Building an antibody interface against a DUF6082 family protein, one variant at a time

The target is a DUF6082 family protein from Streptomyces, and the sequence used here may be one domain of it.

Target sequence: MQLLKANQLICTLSLRDRLGFVRDGDLPFFASMVMSSDVCRRYWNRFGDLRAQEAEGNERAEHFTRVLDQAARSHPQAQTTAA

The binder is an antibody Fv, a heavy-chain and a light-chain variable domain, and it starts from this sequence.

Starting design: VH: EVQLVESGGGLVQPGGSLRLSCAASGFTSDVYFYHWVRQAPGKGLEWVASILTNIGYTSYADSVKGRFTISADTSKNTAYLQMNSLRAEDTAVYYCARLVWSLLSLVLLTEIKEYWGQGTLVTVSS VL: DIQMTQSPSSLSASVGDRVTITCRASQSIGNDLAWYQQKPGKAPKLLIYSASILQSGVPSRFSGSRSGTDFTLTISSLQPEDFATYYCQQWRFSTPPYTFGQGTKVEIK

Structure prediction before any mutation:
Amino acid sequence: MQLLKANQLICTLSLRDRLGFVRDGDLPFFASMVMSSDVCRRYWNRFGDLRAQEAEGNERAEHFTRVLDQAARSHPQAQTTAA
Amino acid sequence: EVQLVESGGGLVQPGGSLRLSCAASGFTSDVYFYHWVRQAPGKGLEWVASILTNIGYTSYADSVKGRFTISADTSKNTAYLQMNSLRAEDTAVYYCARLVWSLLSLVLLTEIKEYWGQGTLVTVSS
Amino acid sequence: DIQMTQSPSSLSASVGDRVTITCRASQSIGNDLAWYQQKPGKAPKLLIYSASILQSGVPSRFSGSRSGTDFTLTISSLQPEDFATYYCQQWRFSTPPYTFGQGTKVEIK
Repeated sequence: MQLLKANQLICTLSLRDRLGFVRDGDLPFFASMVMSSDVCRRYWNRFGDLRAQEAEGNERAEHFTRVLDQAARSHPQAQTTAA
Repeated sequence: EVQLVESGGGLVQPGGSLRLSCAASGFTSDVYFYHWVRQAPGKGLEWVASILTNIGYTSYADSVKGRFTISADTSKNTAYLQMNSLRAEDTAVYYCARLVWSLLSLVLLTEIKEYWGQGTLVTVSS
Repeated sequence: DIQMTQSPSSLSASVGDRVTITCRASQSIGNDLAWYQQKPGKAPKLLIYSASILQSGVPSRFSGSRSGTDFTLTISSLQPEDFATYYCQQWRFSTPPYTFGQGTKVEIK
């Protein structure tokens, strides 16, 4: 059930990216926000390779999945504050 | 009911330090963006620092870089501003503001909720 | 850094007047601009975000618009409670500092 919500969120971001509502420099920022969710990271661990395979041959879709994959791999740990 | 309460302001000598707190109550969501905004007597608003707690993203105005540090404790719903090496020009009312979204509303850029405290006065004077 | 140039710095107006306030960003910020109202001794209040979206609870006489890097706040019919100082702020997440304009004080004529 929670993985379905993660899929909906990622598809929503994908749609906004394809429609040009996400400026090129901003996609990594929104990807990082999405991947701050444990559920979205679990979704990506399970389905990220399949989404990358489905994106083959489409430059924009390949860029999208690459940015999300990088965000999932580089997720910040629990707050390591400057304090 | 959502409330933001700033505390920690007061009188301090130049070169001194203060730690401001911004405690939030009554609301939970997915995404929290805290920012500190200050206003010197008779002057306009000046953005000071921000933290996006989900990813630890911090940013600072040039006038405070290296002297101020913003942080947050999400378990306490509290943001902090550590102010070191204070100068007379740092004298101001310091407001805390908190922007909140669900993850979906952030992705859609809709339904922003913004809350402000009433401010805490910092006076830097000999 | 993105500079926000706000004009005018002050204006005098009567109840019922249409008031317009402008901000210009020194570079493109898309629609990532907010408008605030501040009354003496009070915290700022968000009126409009994303250039044109009215915050919940804000009267419909307030509106915002964008043309390129020029942004406009309009009060269609000024009310007694609208005498305040107004600020714009750029809010593009990827491009701090999140700079305020210098403010526009709206005074009773």

Every structure and every binding effect described here is a computer prediction, not a laboratory measurement. Residues are numbered sequentially along each chain as shown.

The first variant alters the binder by heavy-chain L108F and light-chain F93L. Its predicted grip on the target is loosened, so the starting design remains the best so far. Heavy-chain L108, in CDR-H3, rests on the target's T12, while light-chain F93, in CDR-L3, covers F29 and F30. After the change, the model settles on no reliable placement for either new side chain. The bulkier phenylalanine may not fit at 108, but the pair can't be separated here.

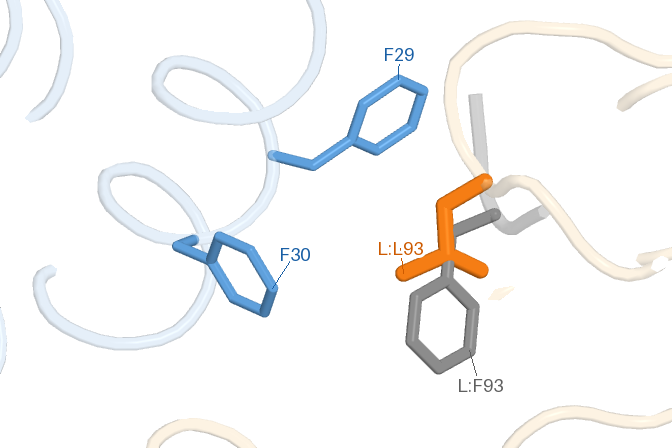
Light-chain F93L beside the target's F29 and F30, with the old side chain in gray, the new one in orange and the target's residues in blue. Only one of the repeated predictions is pictured each time, with dashes for its possible hydrogen bonds; the text goes by what most predictions agree on, which may be fewer bonds.

For the variant with heavy-chain L104P and light-chain G30Y, the predicted strength of binding shrinks, and the best design so far stands. L104 belongs to CDR-H3 and lies against the target's L9 and T12. G30, in CDR-L1, only grazes R23. Neither replacement has a dependable modelled position. Proline is smaller than leucine and stiffens the backbone, which may disturb the loop, though the tyrosine could share the blame.

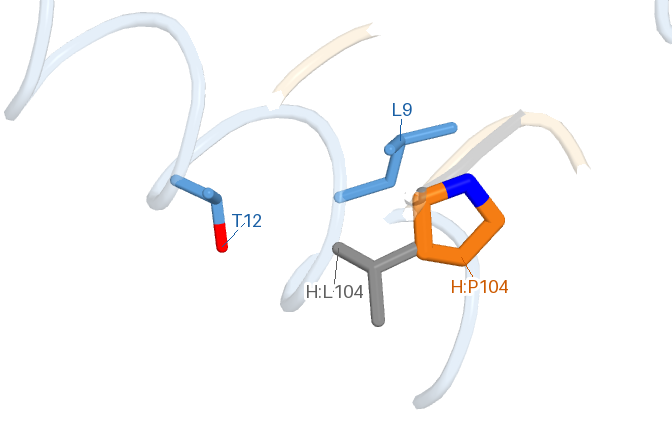
Heavy-chain L104P, drawn with the target's L9 and T12.

The predicted verdict on heavy-chain I55Y with L109D is reduced binding, and neither mutation is kept. I55, in CDR-H2, nestles against the target's S32 and M33, and L109, in CDR-H3, covers F30. The model gives no trustworthy contacts for the tyrosine or the aspartate. A negative charge is a poor match for a phenylalanine like F30, so L109D plausibly hurts, but the contribution of I55Y remains open.

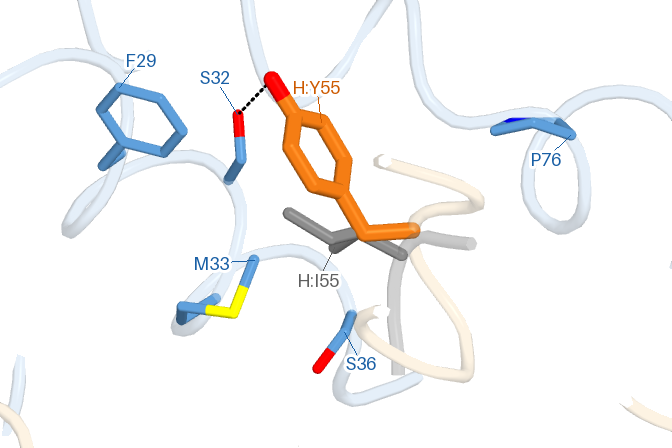
Heavy-chain I55Y, drawn with the target's F29, S32, M33, S36 and P76.

Heavy-chain N54V, on its own, makes predicted binding weaker, and the best design so far keeps its asparagine. N54 is a CDR-H2 residue in contact with the target's M33. Valine's place at the interface can't be modelled with confidence. Valine is greasy and might be expected to suit a methionine, so the loss hints that the polar side chain of asparagine is worth something here.

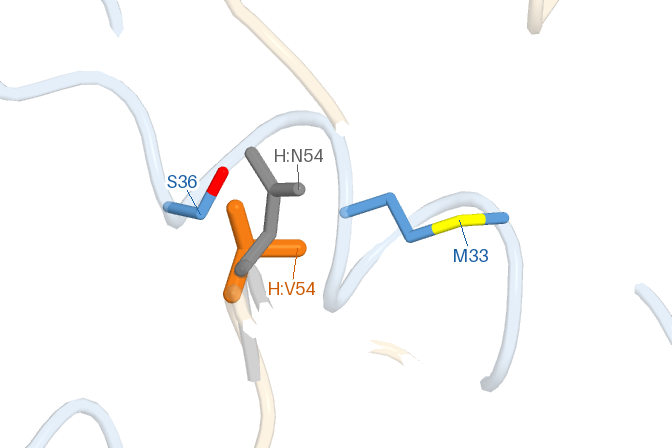
Heavy-chain N54V, drawn with the target's M33 and S36.

Against the target, heavy-chain L52S makes for a worse binder by prediction, and it is not carried forward. L52 sits in CDR-H2 and touches the target's F29 and M33, both hydrophobic. Serine is small and polar, and no firm contacts can be assigned to it. The likely cost is the loss of greasy surface against those two residues.

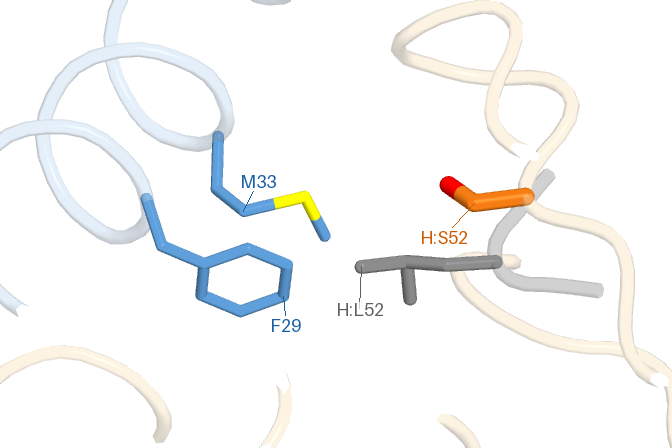
Heavy-chain L52S, drawn with the target's F29 and M33.

Next the binder is altered by heavy-chain L106F. Its predicted grip on the target is tightened, and this becomes the best design so far. In CDR-H3, L106 meets only the target's M33. F106 keeps that contact and adds F29 and F30, while heavy-chain Y57, in CDR-H2, now also touches F29. The larger aromatic ring probably helps by covering more of this hydrophobic surface.

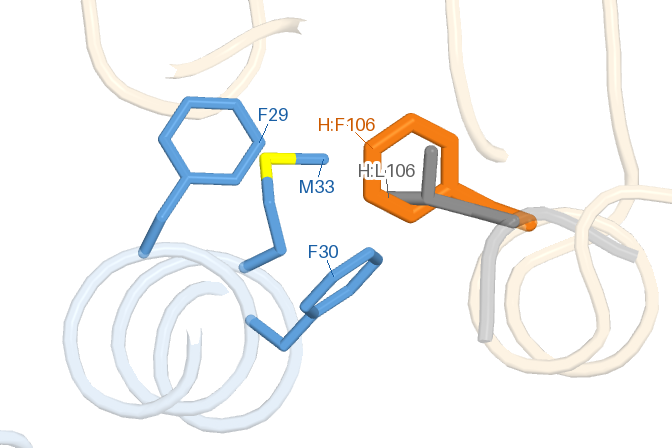
Heavy-chain L106F, drawn with the target's F29, F30 and M33.

For the variant with heavy-chain N54A and F106W, the predicted strength of binding shrinks greatly, so N54 and F106 stay. A54 still touches the target's M33, and W106 still meets F29, F30 and M33, just as F106 does. Nearby, heavy-chain L103 gains M33 while L104 loses T12. These contacts don't account for so large a drop, and the two mutations can't be told apart.

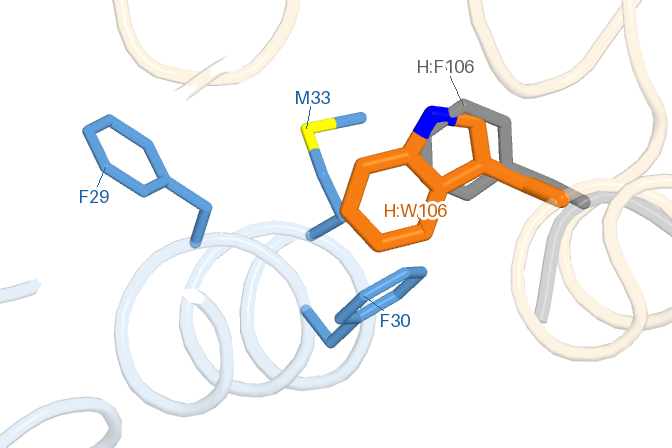
Heavy-chain F106W, drawn with the target's F29, F30 and M33.

The predicted verdict on heavy-chain L52A, I55W and L104Q with light-chain S28I is far poorer binding, and all four are dropped. L52 covers the target's F29 and M33, I55 covers S32 and M33, and L104 covers L9 and T12. S28, in CDR-L1, is at the fringe, near R23. None of the new side chains has a reliable modelled placement. Alanine and glutamine both give up hydrophobic contact surface, a plausible part of the loss, but no single mutation can be blamed.

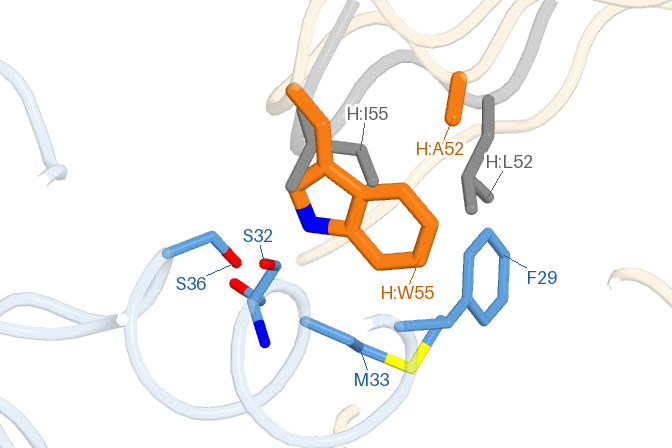
Heavy-chain I55W and L52A, drawn with the target's F29, S32, M33 and S36.

Heavy-chain V31Y with I55M makes predicted binding much weaker, and the best design so far is unchanged. V31, in CDR-H1, and I55, in CDR-H2, both press on the target's M33, with I55 also reaching S32. The model can't place the tyrosine or the methionine with any certainty. Both replacements are longer than the originals, so crowding around M33 is possible, though the contacts don't show it.

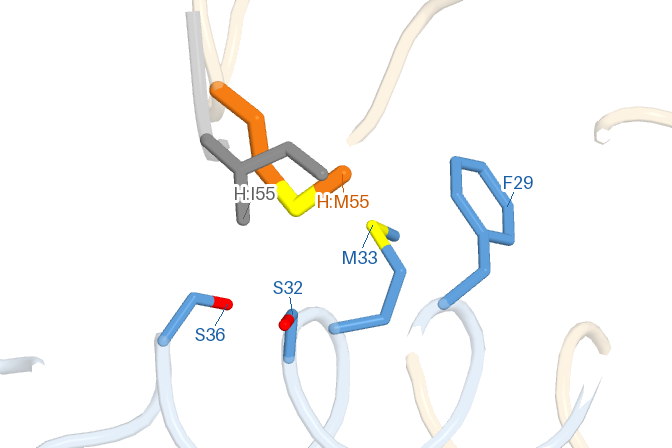
Heavy-chain I55M, drawn with the target's F29, S32, M33 and S36.

Against the target, light-chain F93L alone makes for an essentially unchanged binder by prediction, and it is not adopted at this point. In the current best design, F93 touches the target's F29, and L93 does the same. Leucine is smaller and not aromatic but still hydrophobic, which seems to be enough at this spot.

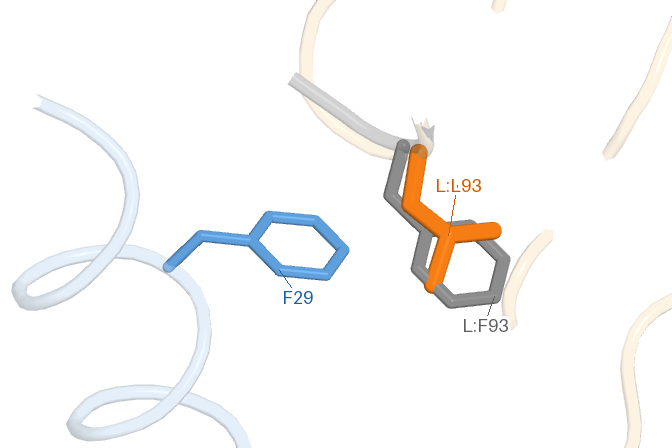
Light-chain F93L, drawn with the target's F29.

With heavy-chain V107L, the binder's predicted grip on the target is tightened, and the mutation is carried forward. V107, in CDR-H3, lies against the target's L9 and L13, and its backbone hydrogen-bonds to R16. L107 keeps that backbone bond and the contact with L9, trades L13 for F30 and V34, and leaves heavy-chain I55 touching F29 and L103 touching M33. The longer hydrophobic side chain likely fills this greasy patch better.

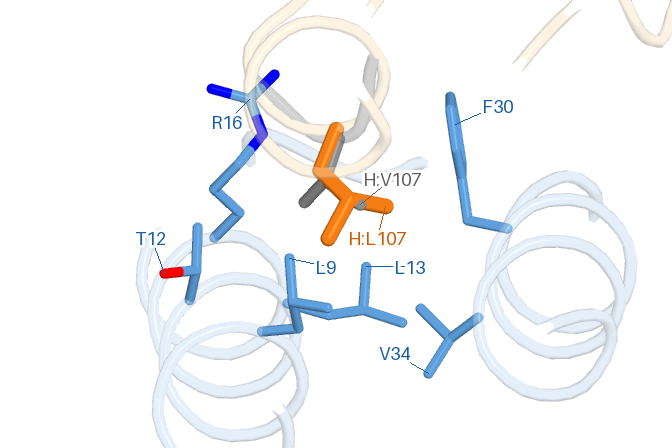
Heavy-chain V107L, drawn with the target's L9, T12, L13, R16, F30 and V34.

For the variant with heavy-chain S29G and E111G and light-chain G30Y and F93L, the predicted strength of binding grows, and all four join the best design so far. The two glycines, in CDR-H1 and CDR-H3, replace residues with no lasting target contact and make none themselves. Y30 now lies on the target's R23, L93 keeps F29, and light-chain S94 gains F29. Light-chain R92 also no longer sits close to R23, a pairing of like charges. The tyrosine's new contact may help, but the gain belongs to the group.

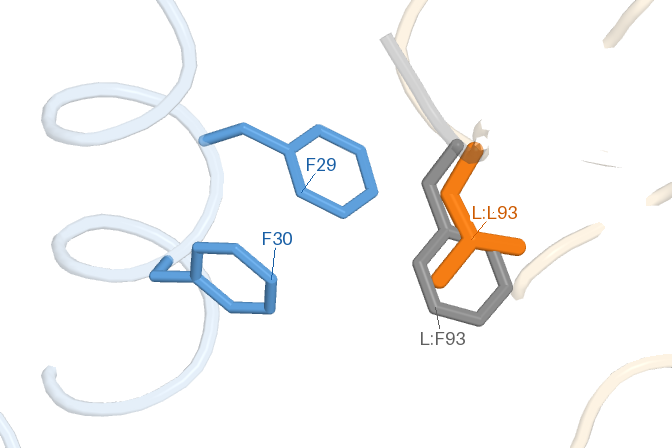
Light-chain F93L, drawn with the target's F29 and F30.

The predicted verdict on heavy-chain F106L is reduced binding, so the phenylalanine stays. F106 spans the target's F29, F30 and M33, while L106 holds only M33. This single mutation undoes the earlier change at the same position, and its loss fits the idea that the aromatic ring's wider coverage matters.

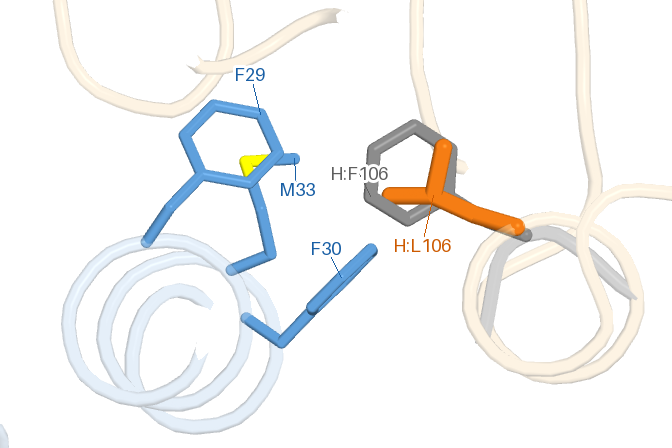
Heavy-chain F106L, drawn with the target's F29, F30 and M33.

Heavy-chain Y57K with S105D makes predicted binding stronger, and both mutations are kept. Y57, in CDR-H2, rests on the target's F29, whereas K57 scarcely reaches it. S105, in CDR-H3, has no stable target contact, and neither does D105. The contacts therefore don't explain the improvement, and nothing shows which mutation brings it.

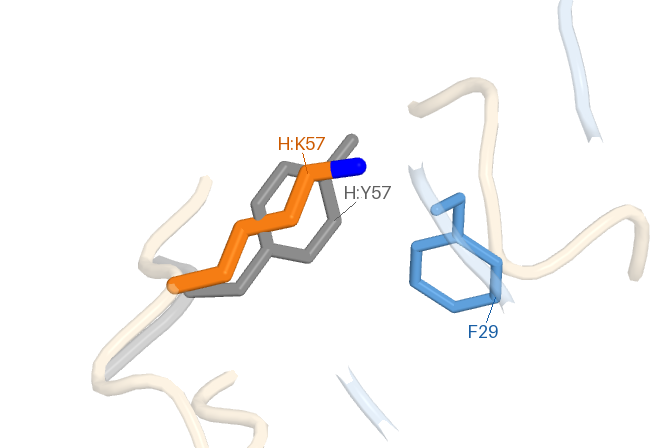
Heavy-chain Y57K, drawn with the target's F29.

Against the target, heavy-chain V31F and L52R with light-chain Y30F and R92K make for a far worse binder by prediction, and none is carried forward. V31 meets the target's M33, L52 meets F29 and M33, Y30 lies on R23, and R92 forms a salt bridge with D26. All four replacements lack a settled modelled position. A charged arginine in place of L52 suits this hydrophobic spot poorly and may contribute, but the variant doesn't isolate it.

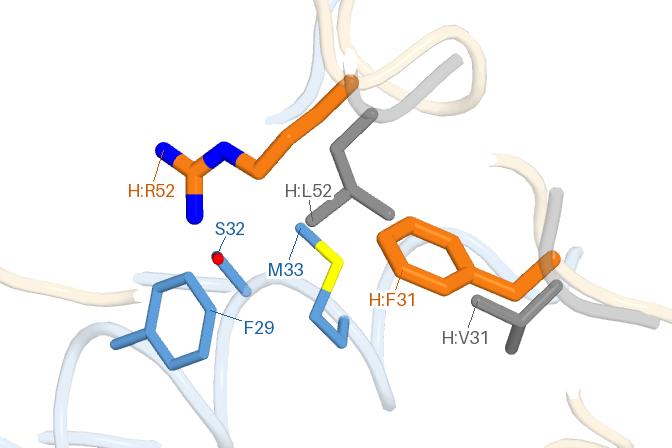
Heavy-chain L52R and V31F, drawn with the target's F29, S32 and M33.

The binder is then altered by heavy-chain L52W and light-chain P96M. Its predicted grip on the target is tightened, and both mutations are adopted. W52 covers the target's F29 and M33, as L52 does. Around it, heavy-chain N54 gains a hydrogen bond to S36, L103 reaches V34, and L109 reaches R16. M96, in CDR-L3, has no stable target contact, like the proline before it. A large aromatic side chain appears to suit this hydrophobic spot, though P96M may also play a part.

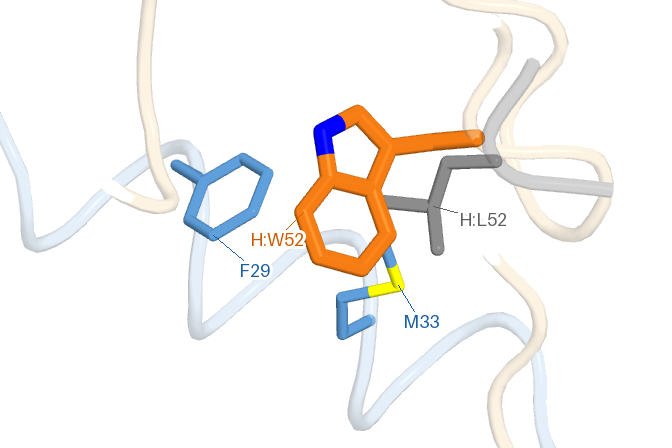
Heavy-chain L52W, drawn with the target's F29 and M33.

That last variant is the best design overall, and its predicted binding is far better than that of the starting design.

Final design: VH: EVQLVESGGGLVQPGGSLRLSCAASGFTGDVYFYHWVRQAPGKGLEWVASIWTNIGKTSYADSVKGRFTISADTSKNTAYLQMNSLRAEDTAVYYCARLVWSLLDFLLLTGIKEYWGQGTLVTVSS VL: DIQMTQSPSSLSASVGDRVTITCRASQSIYNDLAWYQQKPGKAPKLLIYSASILQSGVPSRFSGSRSGTDFTLTISSLQPEDFATYYCQQWRLSTMPYTFGQGTKVEIK

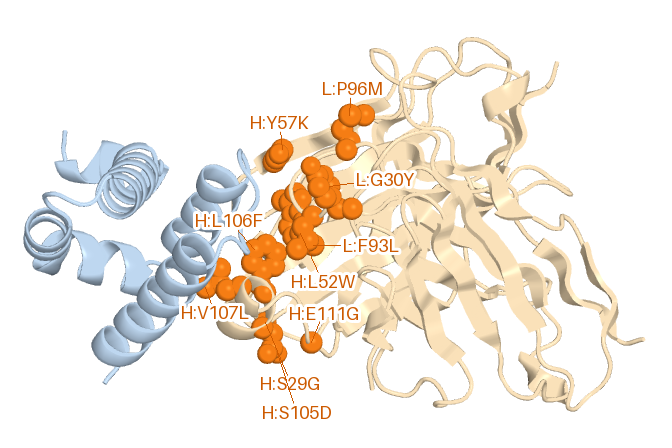
The whole final complex, with the target in pale blue, the binder in pale orange and the side chains that differ from the start as orange spheres.

What the predictions favor for this target is a broad hydrophobic face on the heavy chain, bordered by polar and charged contacts. The target's F29, F30 and M33 form its center. Heavy-chain position 106 wants phenylalanine, since leucine is predicted to be worse in both direct comparisons. Position 107 favors leucine over valine, with its backbone bonded to R16. Position 52 needs hydrophobic bulk: serine alone weakens predicted binding, alanine and arginine appear only in losing groups, and tryptophan appears in a winning pair.

At position 54, asparagine looks best kept, as valine alone is worse and the final model shows a bond to S36. V31, I55, L104, L108 and L109 also touch the target, and every replacement there belongs to a losing group, so keeping them is the cautious choice rather than a proven rule.

The light chain calls for a hydrophobic residue at 93, where leucine and phenylalanine are predicted to be about equal. Y30 lies on R23, D32 forms a salt bridge with R23, and R92 forms one with D26, so opposite charges are worth preserving at this edge. The main things to avoid are small, polar or charged side chains facing F29, F30 and M33, and the assumption that a bigger side chain always helps. Some gains, such as the one with Y57K and S105D, remain unexplained by contacts.